The target is a resolvase/invertase-type recombinase catalytic domain-containing protein from Alphaproteobacteria.

Target sequence: MAPEHPKSGTTWGYILSAKGRPPAKRQRQDISLHGVVEQVWWDQFEGRTTRPRKHLIQREQLLLALGPGDKVVVAAPECLGLSKSDANWFLTELANREALLLVIAGTIVVDPGGSTRDLAAAVGRFQNKLRT

Starting nanobody sequence: QLQLQESGPGLVKPSETLSLTCTVSGGSTSFSDYEDSWIRQPPGKGLEWIGWIWGGESTFYNPSLKNRVTISVDTSKNQFSLKLSSVTAADTAVYYCARLKIYGFRYSSRGQGTLVTVSS

This is the structural model for those sequences.
Amino acid sequence: MAPEHPKSGTTWGYILSAKGRPPAKRQRQDISLHGVVEQVWWDQFEGRTTRPRKHLIQREQLLLALGPGDKVVVAAPECLGLSKSDANWFLTELANREALLLVIAGTIVVDPGGSTRDLAAAVGRFQNKLRT
Amino acid sequence: QLQLQESGPGLVKPSETLSLTCTVSGGSTSFSDYEDSWIRQPPGKGLEWIGWIWGGESTFYNPSLKNRVTISVDTSKNQFSLKLSSVTAADTAVYYCARLKIYGFRYSSRGQGTLVTVSS
């Protein structure tokens, strides 16, 4: 028998350790200061890739665990993905699953049911953080 | 199979120090790969993070508990411990220990919890 789905409104943490992002310990500290999360999903990636979704396996598992009304807590905008397009994809997937996103540094909130314009604005602010 | 078990007194008098130990058994390795943490749930309230020790060395505590928290490790006994000083009735809660792997494949383990009541 499959385990029961976690109840609505579950909060998850996500850590992305990669070049240009805060150290994982700092990301974990920031997530802890927000509050207790059900689990912390953690990817580490070094180098370059044109296929970030094949490498960020824990982010894929997080998306599979999400239910409507859940919240994902991330330390900073650059921790959403390995590139602008990758982060935008993740933001779109969160919105499609009706999940909330909190980015602690920068205070970015993605409202499930919010317009595509709000998501694009959040991505635009994120782009300036990922320029390298 | 990795297991965590909380132990310690279930009753603590006000102003004294709450002391709990988490024993890690089954398949566990060194502390250097793990975040070991304490969490509590007061009656009728949500979970409250207390603090963690990362890699068996670096501690980080919830500032809302001020300087009342100490988390320590005894690697020879495969244990980590919580001390919460100067307790009041507000510290009555179910206390959980938990372990997360710092990097690599992700594991999440949490003990079953132990009720600690602060009462005269």
């Amino acid at each position: 028998m499959a385990p029961e789905h976690p109840k609505s409104g579950t909060t998850w943490g996500y850590i992305l350790s990669a070049k240009g992002r805060p150290p994982a310990k700092r990301q974990r500290q920031d997530i802890s200061l927000h509050g207790v999360v059900e689990q912390v999903w953690w990817d580490q990636f070094e180098g370059r890739t044109t296929r970030p979704r094949k490498h960020l396996i824990q982010r894929e598992q997080l998306l599979l665990a999400l239910g409507p009304g859940d919240k994902v807590v991330v330390a900073a905008p650059e921790c959403l993905g390995l590139s602008k397009s990758d982060a935008n994809w993740f933001l779109t997937e969160l919105a499609n699953r009706e999940a909330l996103l909190l980015v602690i540094a920068g205070t970015i909130v993605v409202d499930p049911g919010g317009s595509t314009r709000d998501l694009a604005a959040a991505v635009g602010r994120f782009q300036n953080k990922l320029r390298t | 199979q990795l297991q965590l078990q909380e132990s310690g007194p279930g009753l603590v008098k006000p102003s004294e120090t709450l002391s709990l130990t988490c024993t890690v058994s089954g398949g566990s390795t060194s502390f250097s790969d793990y975040e070991d943490s304490w969490i509590r749930q007061p009656p009728g309230k949500g979970l409250e993070w207390i603090g963690w020790i990362w890699g068996g060395e670096s501690t980080f505590y919830n500032p809302s508990l001020k300087n009342r928290v100490t988390i320590s490790v005894d690697t020879s006994k495969n244990q980590f411990s919580l001390k919460l000083s100067s307790v009041t009735a507000a510290d009555t809660a179910v206390y959980y220990c938990a372990r997360l792997k710092i990097y690599g494949f992700r594991y999440s383990s949490r003990g079953q919890g132990t009720l600690v009541t602060v009462s005269s």

Nothing here is measured: the structures and the effects on binding are all computational predictions.

We begin with E35→V + G104→F + R106→W, numbered sequentially along the chain, which likely makes the nanobody a looser binder than the starting design. This mutant removes a charge from each of CDR1 and CDR3 and installs hydrophobic side chains. Neither design can be placed reliably on the target, so contacts offer no explanation. The start remains our template, the best design so far.

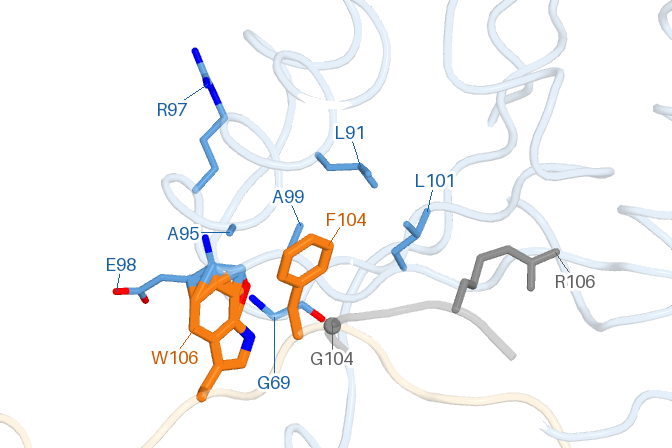
R106→W and G104→F near target L91, A95, R97 and E98, with the old binder laid onto the new pose; old side chains are gray, new ones orange and target residues blue. Throughout, dashed lines are the polar contacts of just the one model drawn; only those that persist from model to model count as bonds in the text.

The W54→S + F60→I + K101→M substitutions reduce predicted affinity for the target. CDR2 gives up aromatic rings at positions 54 and 60, and CDR3 loses a positive charge. The missing aromatic surface may matter, but without a dependable binding geometry that is only a guess.

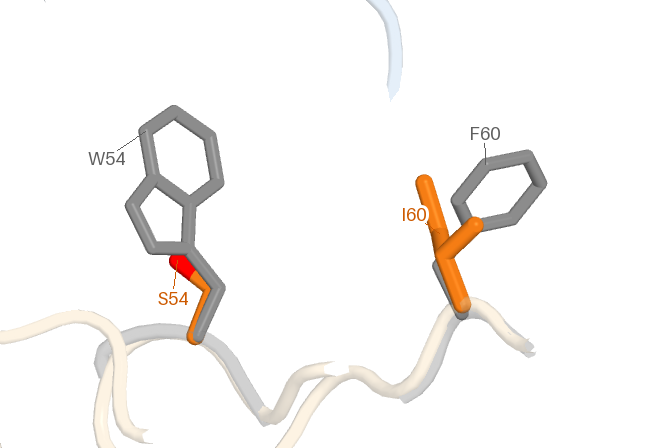
W54→S and F60→I, with the old binder laid onto the new pose and no target residue close enough to draw.

Introducing E35→R + F60→V is expected to lower binding. The charge at binder position 35 is reversed, and the ring at 60 becomes a short, branched side chain. Again the placement is uncertain, and we cannot divide the loss between the substitutions.

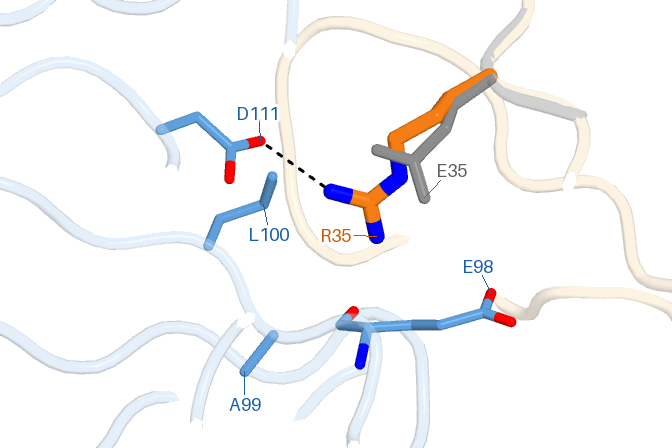
E35→R near target E98, A99, L100 and D111, with the old binder laid onto the new pose.

Next, W54→F + L100→Q renders the modelled binder less sticky toward the target. Position 54 stays aromatic but shrinks, while a CDR3 leucine becomes polar. Both offer less nonpolar surface to bury, although we have no trustworthy contacts to connect that to the result.

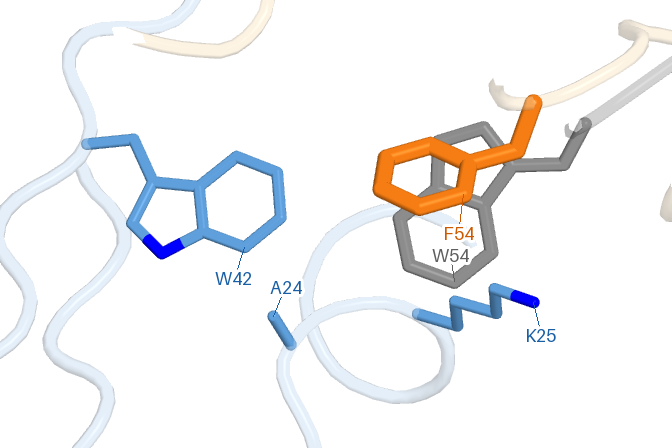
W54→F beside target A24, K25 and W42.

With W54→Y + Y103→R, binding is expected to decrease relative to the template. Here a phenol replaces the indole in CDR2, and CDR3 trades a ring for a positive charge. The complex is still too uncertain to interpret, so either substitution could be responsible.

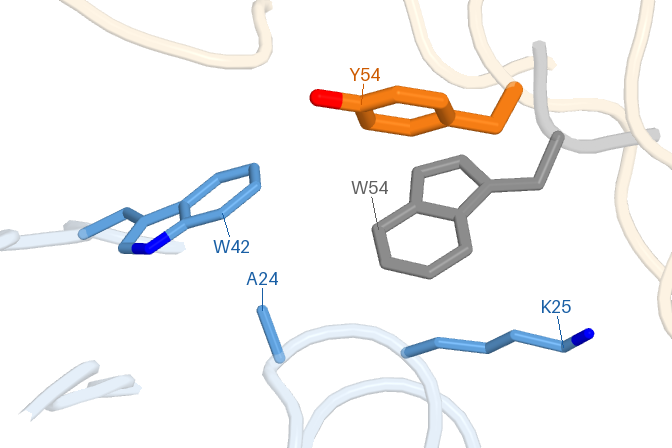
W54→Y beside target A24, K25 and W42.

The W52→F mutant underperforms the template in predicted binding. This substitution comes alone, so we can assign the loss to binder position 52 in CDR2. Phenylalanine is smaller than tryptophan and lacks its hydrogen-bond donor. Either difference might count, but no reliable pose tells us which.

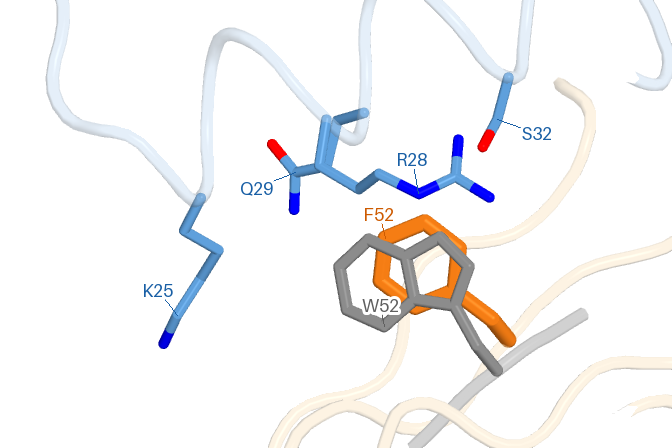
W52→F among target K25, R28, Q29 and S32.

Y103→G + Y107→L likely makes the nanobody a tighter binder than the template. We now have a credible pose, yet binder G103 only grazes target W42, and binder L107 makes no consistent contact. Direct contacts therefore do little to explain the gain. Perhaps shedding one or both bulky rings lets CDR3 settle into a more suitable shape. Both substitutions go into the new template.

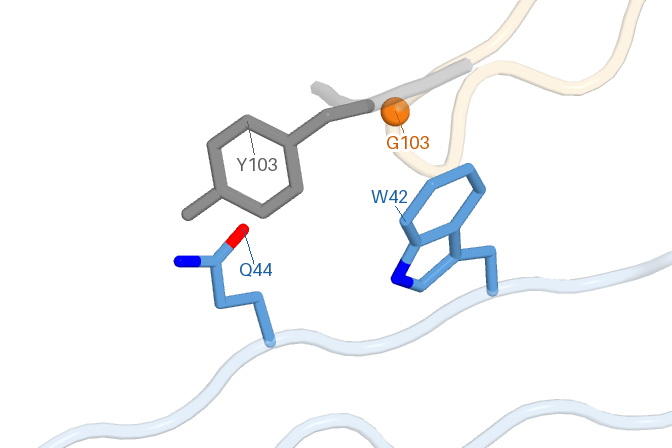
Y103→G near target W42 and Q44.

The F60→Y substitution sharply reduces predicted affinity. In the template, binder F60 rests against Q29 and L33 on a target helix, whereas the mutant has no dependable placement. The only addition is a hydroxyl group, which suggests that this spot lacks either the room for it or a partner to compensate for burying it.

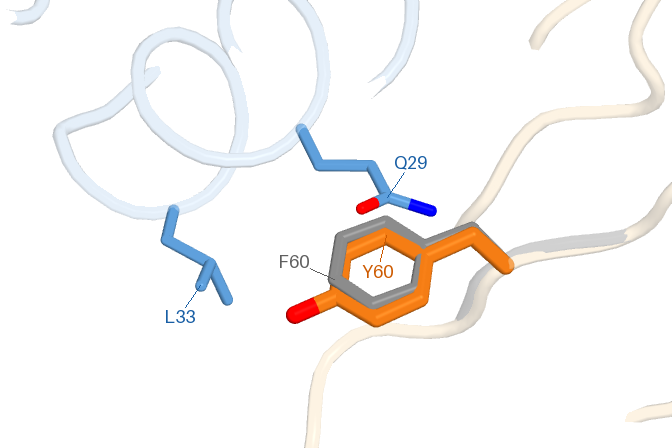
F60→Y beside target Q29 and L33.

Introducing F105→I + S108→F is predicted to lower binding greatly. Beforehand, binder F105 just brushes target Q58, and binder S108 lies against target Q39. Afterward, the pose is uncertain. A phenyl ring may be too large for the space that serine occupies, but the change at 105 could also disturb CDR3.

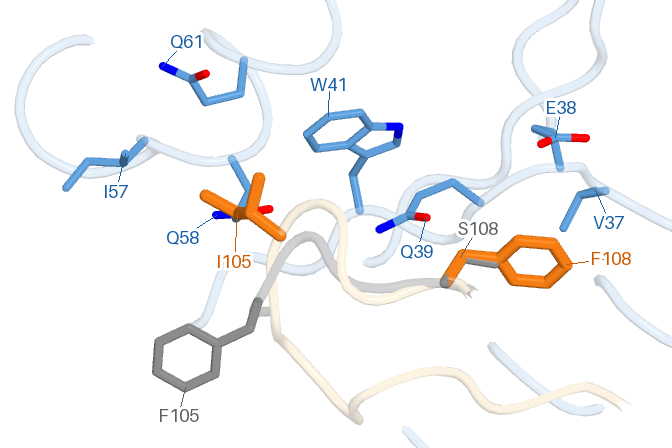
F105→I and S108→F near target E38, Q39, W41 and Q58, with the mutant laid onto the earlier design's pose.

Now take F60→N, which renders the modelled binder far less sticky. The ring that meets target Q29 and L33 becomes a small polar amide, and the binder no longer docks convincingly. Together with the tyrosine result, this points to a need for a well-fitted nonpolar ring. The earlier isoleucine and valine mutants agree, though they carry other substitutions too.

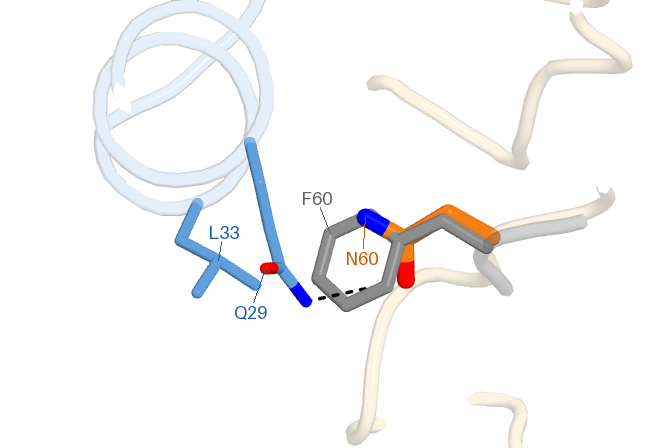
F60→N beside target Q29 and L33.

With R106→G, binding is expected to increase relative to the template. Binder R106 leans on target W41, while the glycine merely skims target Q39. A hydrogen bond from the backbone of binder G104 to target Q58 also disappears. Those losses hardly explain an improvement, but glycine may relieve crowding or strain in this arrangement of the loop. We carry G106 forward.

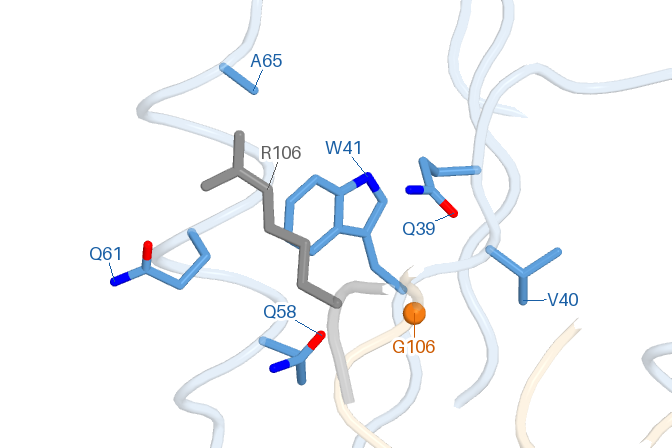
R106→G near target Q39, V40, W41 and Q58.

The W52→H + W54→F + F60→N mutant falls far short of the template in predicted binding. Consider what these CDR2 residues do in the template. W52 lies against target K25, R28 and Q29 and hydrogen-bonds to target S32. Binder W54 meets target K25, R28 and W42, and binder F60 covers target Q29 and L33. With all of them made smaller, no reliable pose remains. F60→N is already damaging alone, so we cannot tell how much the tryptophan substitutions add.

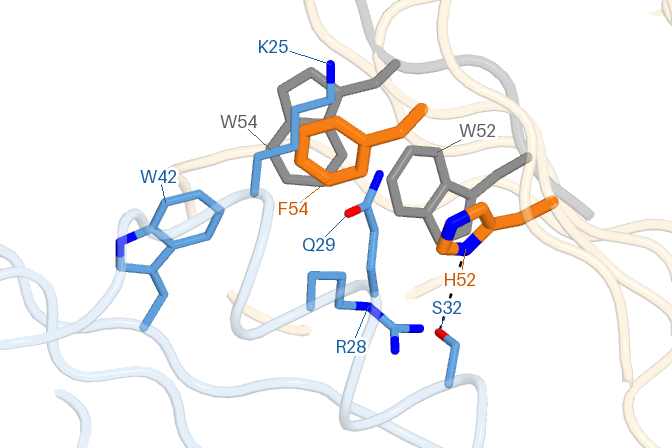
W52→H and W54→F among target K25, R28, Q29, S32 and W42.

W52→D + G106→H likely makes the nanobody a much looser binder, and its placement becomes uncertain. An aspartate might seem attractive near target K25 and R28, but it cannot cover their long side chains as tryptophan does. That reading fits the loss with W52→F. Still, histidine also removes glycine's flexibility next to target Q39 and may share the blame.

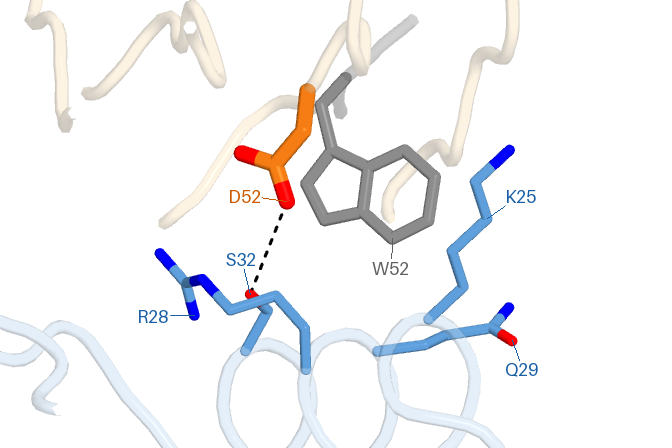
W52→D among target K25, R28, Q29 and S32.

The W54→F + L100→Q + G106→P substitutions strongly reduce computed affinity. The binder's ring against target K25, R28 and W42 shrinks, its leucine against target V40 turns polar, and its glycine near target Q39 becomes a rigid proline. The mutant has no convincing pose, and poorer packing, a constrained loop or both could be the cause.

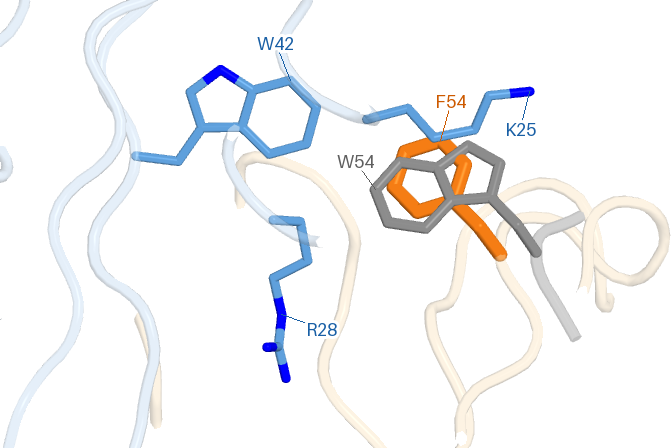
W54→F beside target K25, R28 and W42.

Introducing I102→M is expected to lower binding substantially. Both side chains at this CDR3 position sit against target W42, and binder W54 even gains a contact with target A24, so the contacts alone do not account for the drop. Possibly the branched, less flexible isoleucine fits the target's indole more snugly. Touching the same residue does not guarantee an equally good fit.

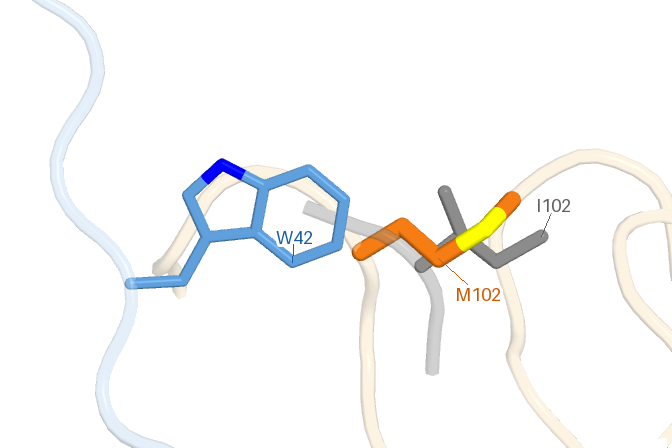
I102→M beside target W42.

Next, L100→P + F105→Y + G106→K renders the modelled binder stickier toward the target. The pose shifts. Where binder F105 rests on target Q58, Y105 nestles against target R28, V37, Q39 and V40. It hydrogen-bonds to the backbone of target V37, and its own backbone pairs with that of target V40. Binder K106 packs against target Q39, which glycine only grazes. Binder L107 now reaches target V36 and E38, forming a backbone-to-backbone hydrogen bond with the latter.

Some contacts are given up. P100 has no steady partner, so the leucine's packing against target V40 is gone. Binder I39 leaves target V36, and binder W52 leaves target K25. A plausible reading is that aligning CDR3 along the target strand outweighs these losses, though no substitution can take the credit alone. All three enter the template.

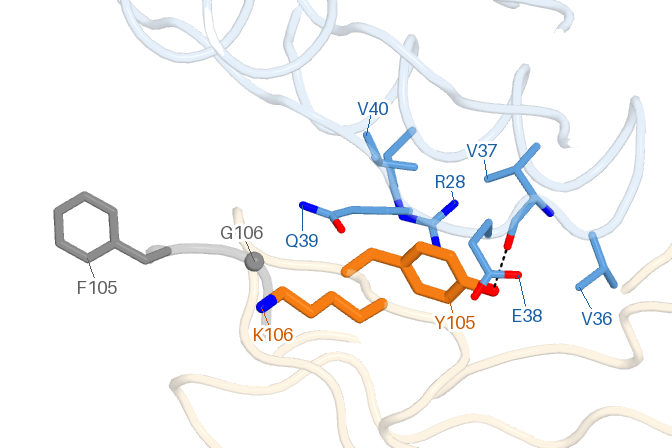
F105→Y and G106→K near target R28 and V36 through V40, with the old binder laid onto the new pose.

With E35→H, binding is expected to decrease steeply relative to the template. Binder E35, in CDR1, forms a salt bridge with target R28, and the histidine mutant cannot be placed with confidence. Histidine lacks the negative charge, so the broken ion pair is the likely cause. The earlier mutants containing valine or arginine here are consistent with that, though neither isolates the position.

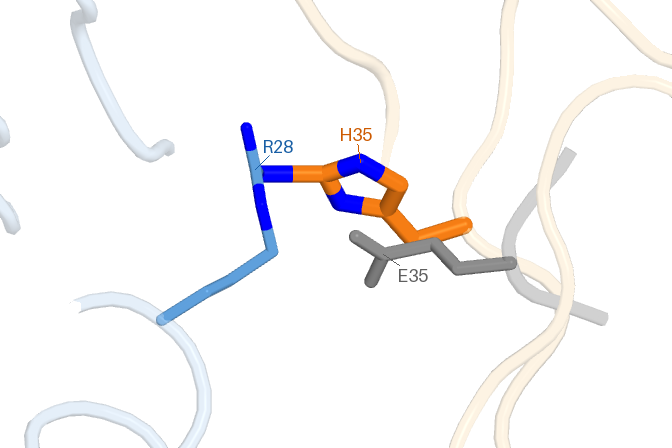
E35→H beside target R28.

The W54→L + Y105→F mutant underperforms the template by a wide margin in predicted binding, and it has no dependable pose. Leucine offers less surface than tryptophan to target K25, R28 and W42. Phenylalanine keeps the ring at binder position 105 but lacks the hydroxyl for bonding to the backbone of target V37. Either loss could matter, and the template stays as it is.

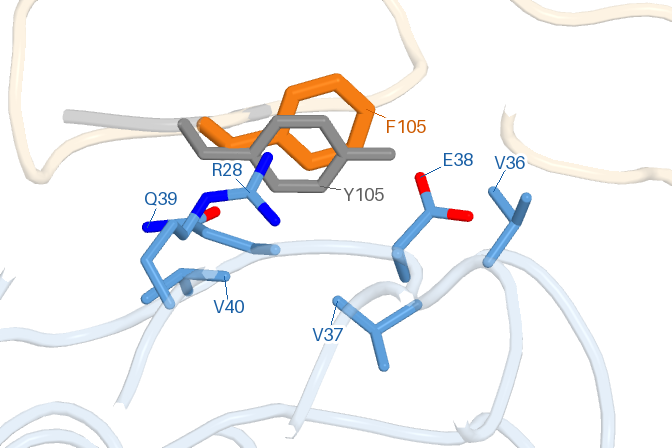
Y105→F near target R28 and V36 through V40.

The best design overall is therefore the start with L100→P + Y103→G + F105→Y + R106→K + Y107→L. It is predicted to bind far better than the starting nanobody, with moderate confidence in the modelled interface.

Final sequence: QLQLQESGPGLVKPSETLSLTCTVSGGSTSFSDYEDSWIRQPPGKGLEWIGWIWGGESTFYNPSLKNRVTISVDTSKNQFSLKLSSVTAADTAVYYCARPKIGGYKLSSRGQGTLVTVSS

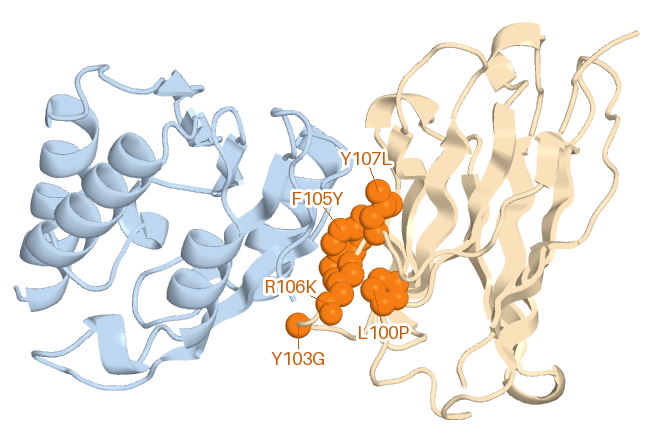
The whole final complex, with the target pale blue, the binder pale orange and the side chains that differ from the start as orange spheres.

So what does this target want from a binder? Along its helix, from K25 to L33, the predictions favor broad aromatic side chains in CDR2: tryptophan at 52, phenylalanine at 60 and tryptophan at 54, although 54 is never varied alone. They also favor glutamate at binder position 35 to pair with target R28. Binder S58 hydrogen-bonds to target K25, and framework residues L47, W49 and P63 cover the patch formed by target S32, L33 and V36, but alternatives there are untested.

Along the target's loop and strand, from V36 to W42, the predictions favor a CDR3 that pairs backbone to backbone through Y105 and L107, with the tyrosine also bonding to the backbone of target V37 and a branched I102 against target W42. Binder P100, G103 and K106 accompany this arrangement, though their individual contributions are unresolved.

The clearest things to avoid, by these predictions, are removing the binder's negative charge at 35, shrinking the ring at 52, adding polarity at 60 and exchanging isoleucine for methionine at 102. Even substitutions that look conservative can carry a large predicted cost on this surface.